Mutating a minibinder against a Nevskiaceae XRE family transcriptional regulator

The binder covers a patch of short helices and connecting loops on an XRE family transcriptional regulator from Nevskiaceae. Leucine, alanine and tyrosine lie beside an aspartate in this patch, with acidic and basic side chains around them.

Target sequence: MRDQHPSIFSVGRAIRARREGMKISQEDFAAEIGLDRAYYSHVERGKYNITLVVLFRIAAGLRCEPSELMPPLTELVELPPPMRSRGRRSKAT

Starting binder, 75 residues: QSAFLRFIVDSNRDYRKRARALPKSERKGFKQRHLARMRAKVEKYAKPGEKAEAEASLDAVEDWTDEELDEDARQ

Co-folded model of the target and the binder:
Amino acid sequence: MRDQHPSIFSVGRAIRARREGMKISQEDFAAEIGLDRAYYSHVERGKYNITLVVLFRIAAGLRCEPSELMPPLTELVELPPPMRSRGRRSKAT
Amino acid sequence: QSAFLRFIVDSNRDYRKRARALPKSERKGFKQRHLARMRAKVEKYAKPGEKAEAEASLDAVEDWTDEELDEDARQ
């Protein structure tokens, strides 16, 4: 099993919930913000540790503040950091 | 918005539509040929600021399973 920080799942779920509240499909939303649909789908599922710039593009498309997509501080301090980011060839550790 | 990144997105959309129409036994080869073509285009044409996002998009396509591809059609 690949170790992802739990906050990545929390961000993905928040993004999905807001998109569904807007009643727009993953395909249409990804197209609106210029992201690949497969990539965007994986973001919603918590499979990628996205960059801040990507987060900002998504927040802009959702018309919300990026902070509204972030997990609460208590999630950040209660979980140990991942041991490695092995899915990247070299250092995405 | 970059024209090159849009091209990548549109090409992947076409690939997914075509891949869904194939028997599952043919999908792996079709995916790998698509990715090889697109990675070559990224290497030749991507500006520095475009390369990482284009490659991340292709990595996502590579990671999709047959189940995810078929479920995508139902969204």

At the start, binder helix 1 meets target E27 and D36, while helix 3 lies across target D36, A38 and Y39 and reaches R57. The following loop and helix 4 cover the target from R37 to R45. All structures and binding outcomes here are computed, and none is measured. Each mutant is built on, and compared with, the best design so far, called the template.

1. A52E/S57F changes helix 3, where A52 has no stable partner and S57 rests against target D36. The way I see it, the pair is a large predicted gain for binding, and it becomes the template. E52 also finds no partner, while F57 spreads over target L35, D36 and Y39. Burial of this largely nonpolar surface is the likely reason, although the two mutations are not tested separately.

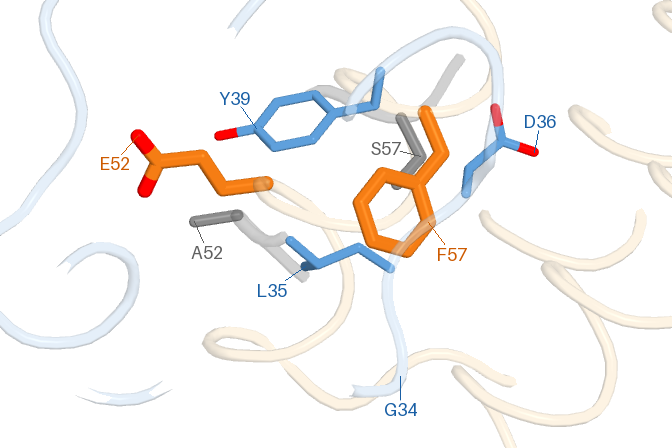
S57F and A52E with target G34, L35, D36 and Y39, with old side chains in gray, new ones in orange and target residues in blue. Throughout, dashed lines are the polar contacts of just the one model drawn; the text follows the consensus of the predictions, so the two can differ.

2. Q1E/V9I alters the N-terminal Q1, which grazes target I33, G34 and R57, and V9 in helix 1, which sits against target L35 and D36. Annotation for the binder: the pair is predicted to make it bind much worse, so the template stays. No reliable bound arrangement emerges, leaving no contacts to show which mutation is responsible.

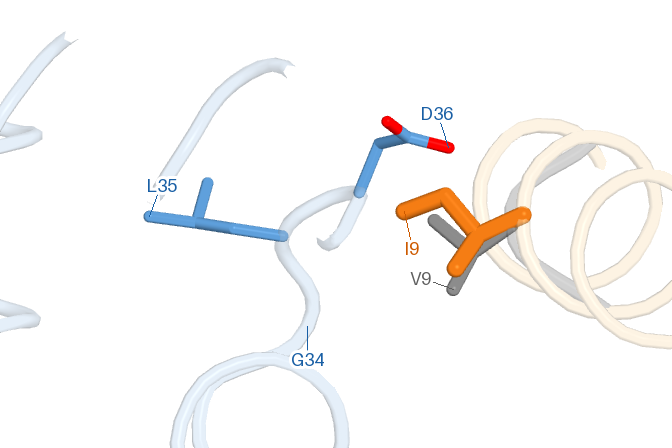
V9I overlaid on the template's pose, with target G34, L35 and D36.

3. R16N/W64L replaces helix 1's R16, salt-bridged to target D36, and the loop's W64, which lies on target R37, A38 and S41. With this pair, binding rises, per model, and both mutations carry forward. N16 only brushes target E27 and R37, while L64 fits against target A38 and H42. Binder A60 gains a backbone hydrogen bond to target H42, and binder E71 a salt bridge to target R16. A smaller loop residue may let the flanking helices settle better.

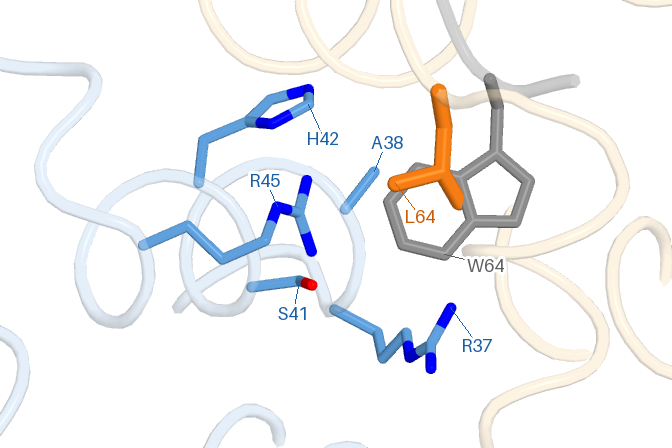
W64L with target R37, A38, S41, H42 and R45.

4. V61T puts a hydroxyl on a helix 3 residue that only skims target D36 and A38. I read it as a predicted loss for binding, and it is dropped. T61 skims the same residues, but binder L64 loses its packing against target H42. A polar group here may unsettle the nearby loop.

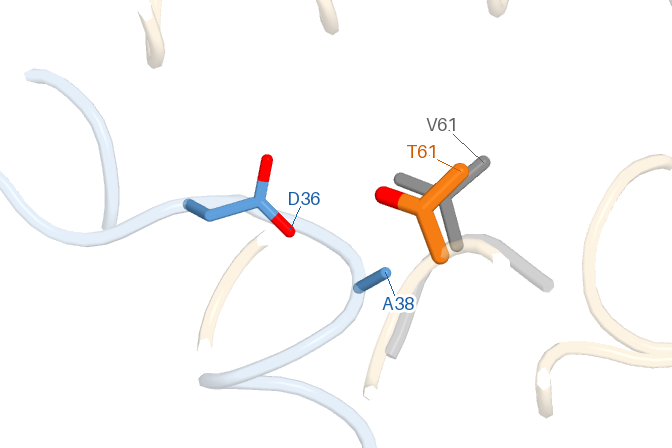
V61T with target D36 and A38.

5. E68D shortens a helix 4 residue that lies along target R45, forms salt bridges with R45 and K47, and shares a backbone hydrogen bond with R37. Annotation: E68D makes modelled binding far worse and is not kept. The mutant cannot be placed reliably on the target. Since the charge is unchanged, glutamate's reach or its greater helix preference probably matters.

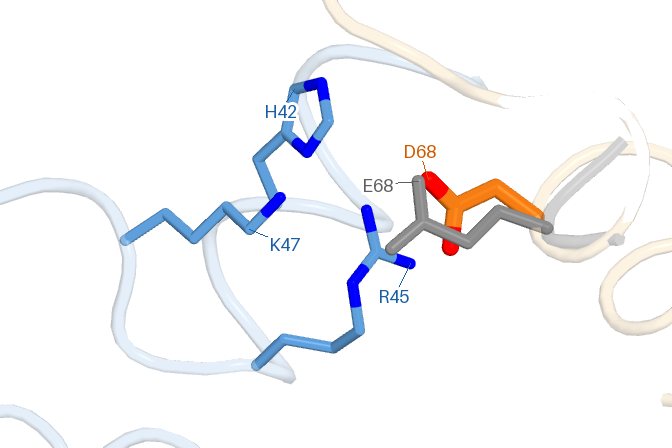
E68D overlaid on the template's pose, with target H42, R45 and K47.

6. L64W restores the original loop residue where leucine touches target A38 and H42. Binding drops, per model, so L64 stays. W64 covers target A38, S41 and H42, but binder A60 loses its hydrogen bond to target H42, and binder E71 its bridge to target R16. This single change supports a benefit from leucine itself, perhaps because the bulky indole holds its neighbors away from the target.

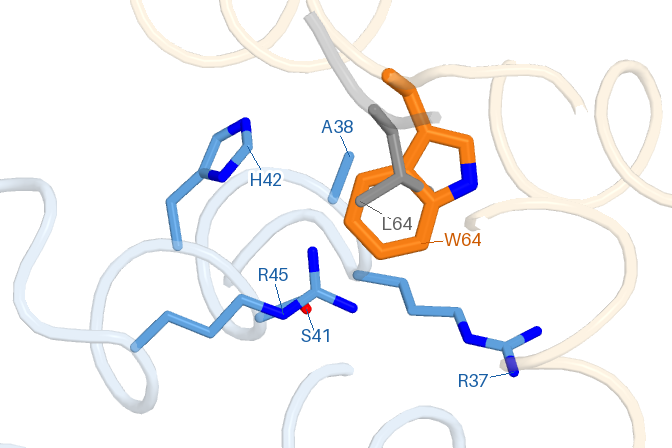
L64W with target R37, A38, S41, H42 and R45.

7. N12S/F57Y changes helix 1's N12, which touches and hydrogen-bonds to target D36, and F57, which covers target L35, D36 and Y39. To my eye, this is a computed loss for binding, and the template stands. S12 keeps the hydrogen bond without the packing, and Y57 loses target L35. Either looser fit could account for the result.

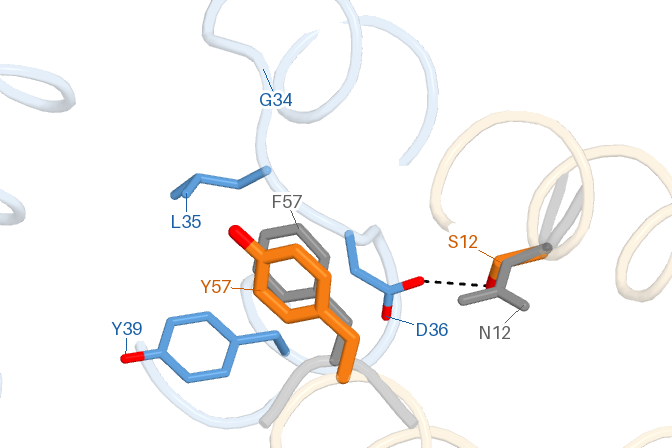
F57Y and N12S with target G34, L35, D36 and Y39.

8. F57H substitutes a smaller, polar ring for the phenyl on target L35, D36 and Y39. Note for the binder: F57H is predicted to make it bind far worse, and is discarded. H57 keeps target D36 and Y39 but loses L35. Salt bridges from binder R13 to target D28 and binder E53 to target R57 also disappear, suggesting that phenylalanine helps seat both helices.

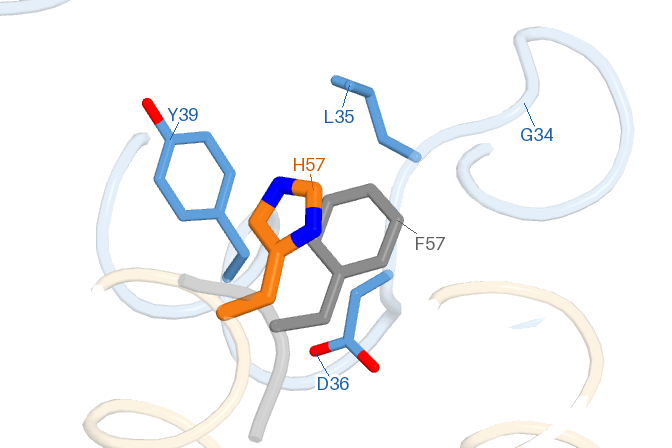
F57H with target G34, L35, D36 and Y39.

9. F57M exchanges the same ring, spanning target L35, D36 and Y39, for a flexible nonpolar chain. Modelled binding falls, and F57 remains. M57 retains only target D36, and binder R13 stops packing against target E27. Hydrophobicity alone seems insufficient where a broad, flat side chain fits.

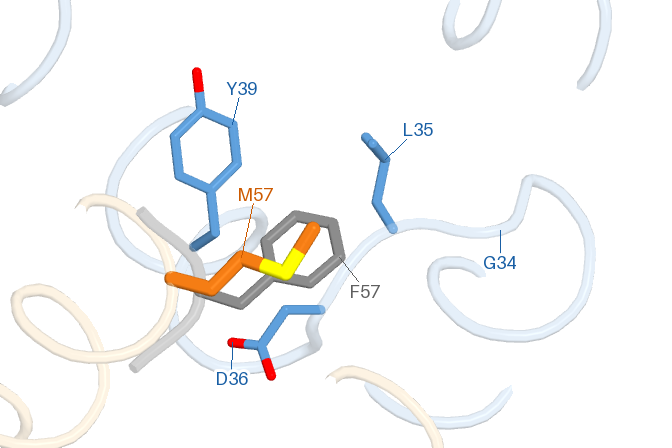
F57M with target G34, L35, D36 and Y39.

10. R13A/D72N removes two charges. R13 in helix 1 lies against target E27 and A31, hydrogen-bonds to the E27 backbone, and pairs with E27 and D28; D72 in helix 4 sits near the like-charged target E27. As I see it, the pair is a large predicted loss, and neither mutation is kept. No dependable complex forms. Losing arginine's network plausibly outweighs any relief of repulsion, though D72N may contribute.

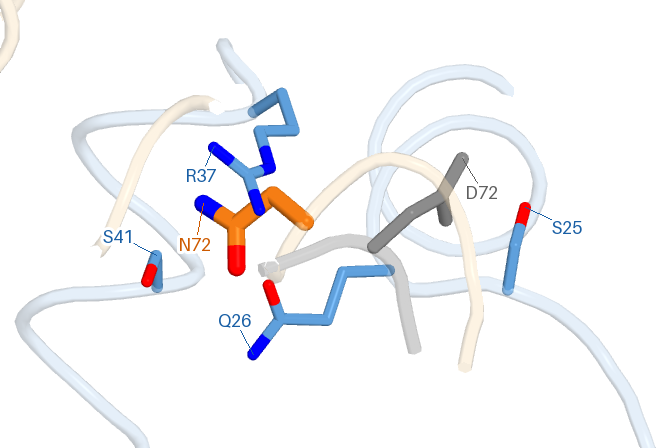
D72N overlaid on the template's pose, with target S25, Q26, R37 and S41.

11. A60Y/E68N enlarges helix 3's A60, which nestles against target A38 and Y39 with a backbone hydrogen bond to H42, and neutralizes E68, the partner of target R45 and K47. Annotation: computed binding is much worse, so the template is unchanged. The binder's placement is uncertain. Crowding by tyrosine, lost salt bridges or both could be responsible.

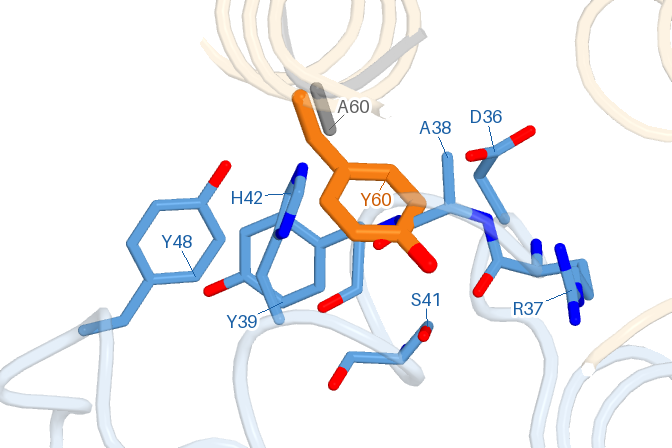
A60Y overlaid on the template's pose, with target A38, Y39, H42 and Y48.

12. V9K adds a charge where valine now only grazes target G34, L35 and D36. Binding drops sharply, per model, and the mutant is set aside. It has no convincing docked position. Despite the nearby target D36, partly burying a charge beside target L35 may be too costly.

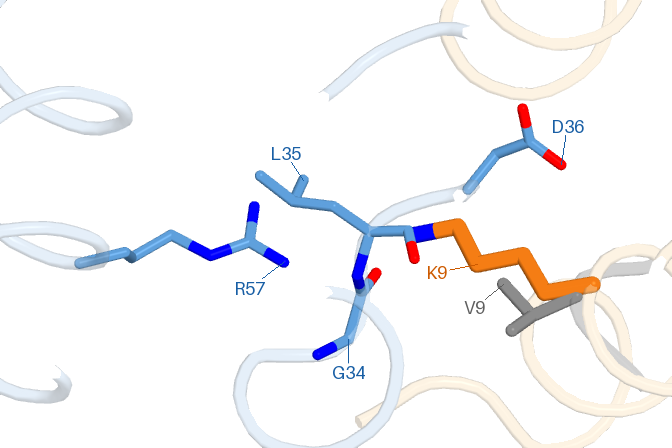
V9K overlaid on the template's pose, with target G34, L35, D36 and R57.

13. V9F/N12Y puts two aromatic rings on helix 1, replacing V9's light touch on target G34, L35 and D36 and N12's hydrogen bond and packing with target D36. I take this as a large predicted loss for binding, and the template holds. No trustworthy interface results. Either rigid ring may be too bulky for this target loop.

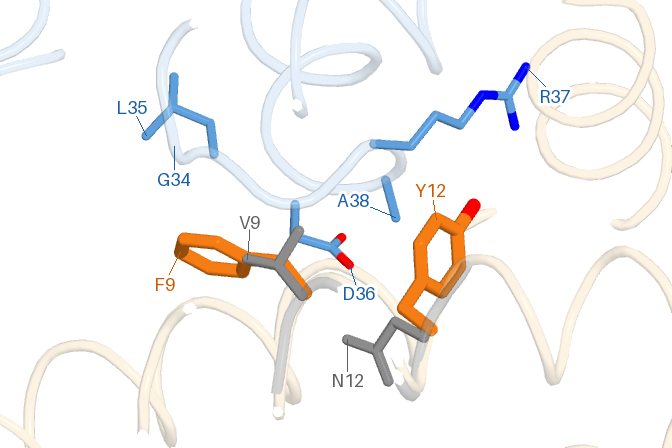
V9F and N12Y overlaid on the template's pose, with target G34 through A38.

14. E68P places proline in helix 4, replacing the glutamate that bridges to target R45 and K47. Annotation for the binder: E68P is expected to make it bind far worse, and is rejected. The bound arrangement is unresolved. Proline lacks both the charge and a backbone amide hydrogen, so it probably sacrifices the salt bridges and may distort the helix.

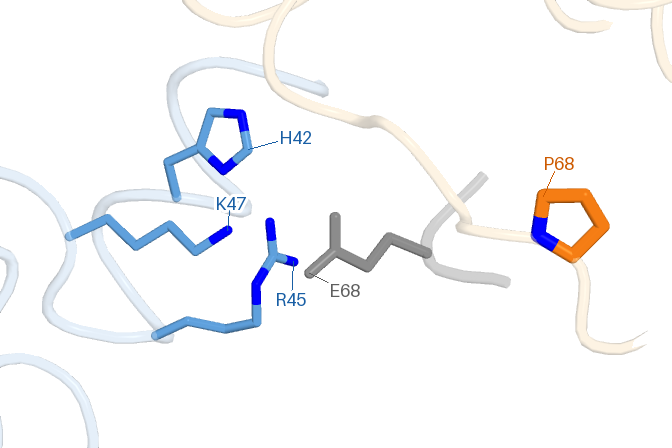
E68P overlaid on the template's pose, with target H42, R45 and K47.

15. E68V/E71I makes two helix 4 acids nonpolar: E68, paired with target R45 and K47, and E71, paired with target R16. Predicted binding falls steeply, and both glutamates stay. The mutant finds no well-defined seat. Branched hydrocarbons are probably poor partners for these basic residues, though their separate effects are unknown.

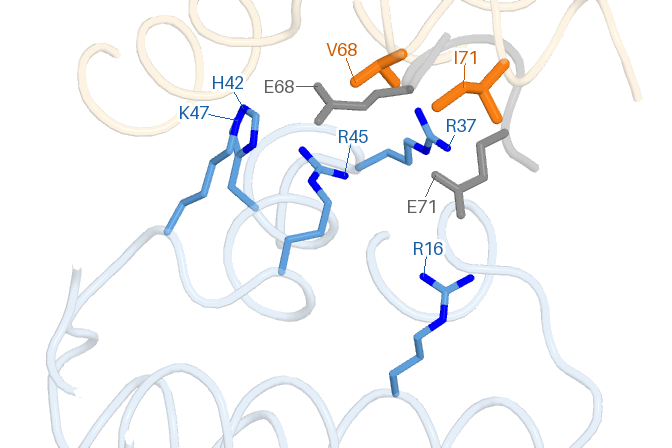
E68V and E71I overlaid on the template's pose, with target R16, R37, R45 and K47.

16. V9M lengthens the helix 1 side chain that just reaches target G34, L35 and D36. The way I see it, V9M is a predicted gain for binding, and it becomes the template. M9 settles onto target G34 and L35, probably because an unbranched nonpolar chain can follow the loop. Binder D72 gains hydrogen bonds with target R37 and S41 and a salt bridge with R45. In exchange, binder R13, L64 and E71 lose target D28, A38 and R16, respectively.

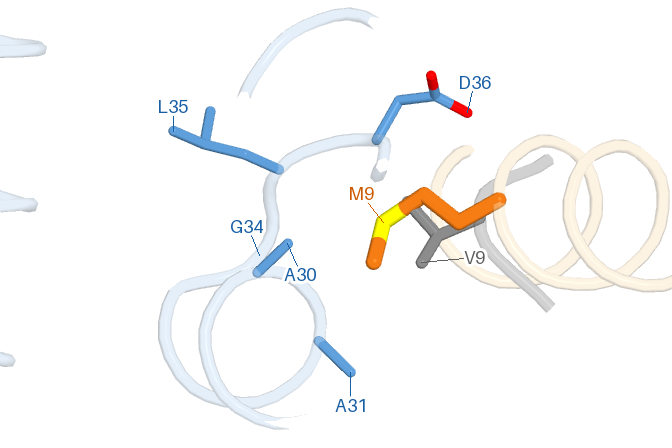
V9M with target A30, A31, G34, L35 and D36.

17. R13K keeps the positive charge of the residue that lies against target E27 and forms a salt bridge with it. Annotation: R13K makes predicted binding far worse, so arginine stays. No reliable complex emerges. Arginine's longer reach and flat, hydrogen-bonding guanidinium group may matter beyond its charge.

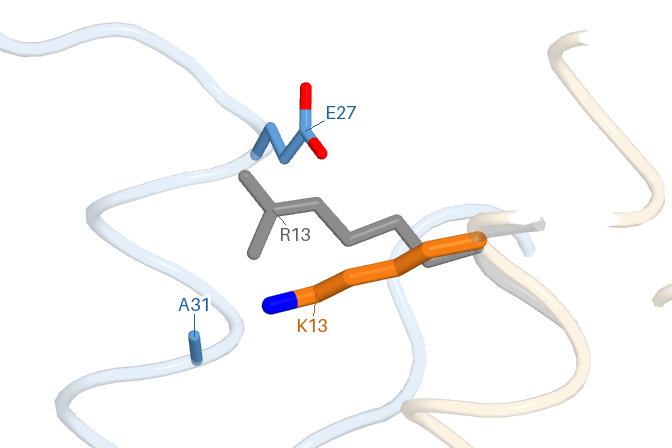
R13K overlaid on the template's pose, with target E27 and A31.

The best design overall carries V9M/R16N/A52E/S57F/W64L. It has a confidently modelled interface and is predicted to bind far better than the starting binder.

Final sequence: QSAFLRFIMDSNRDYNKRARALPKSERKGFKQRHLARMRAKVEKYAKPGEKEEAEAFLDAVEDLTDEELDEDARQ

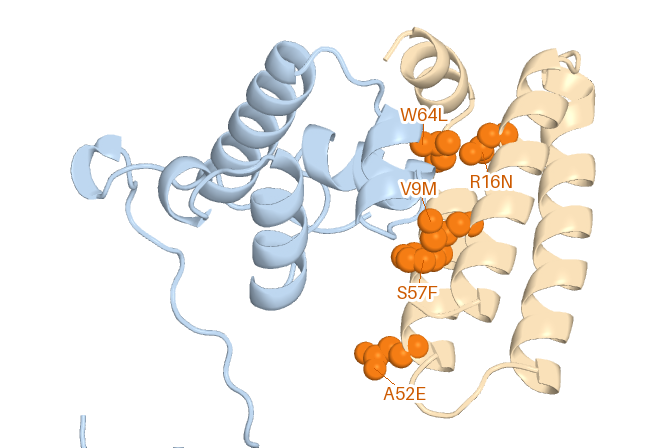
The final complex, with the target in pale blue, the binder in pale orange and side chains that differ from the start as orange spheres.

The predictions favor closely fitted nonpolar side chains in the middle of the interface. Binder F57 covers target L35, D36 and Y39, and the flexible M9 follows target G34 and L35. The small A60 fits against target A38, Y39 and Y48, and L64 meets target H42. Among these, binder N12 supplies a hydrogen bond to target D36.

Around this center, the predictions favor complementary charges with enough reach: binder R13 for target E27, binder E53 for target R57, and binder E68 for target R45 and K47. Binder E71 and D72 also pair with target R45, and binder Q75 hydrogen-bonds to target R16, R19 and Q26.

On the binder, they disfavor histidine or methionine at 57, lysine at 9, threonine at 61, tryptophan at 64 and proline at 68. Aromatics at 9, 12 and 60 are suspect, though seen only in double mutants. Even the charge-preserving R13K and E68D cost much predicted binding, so side-chain shape appears to matter along with charge.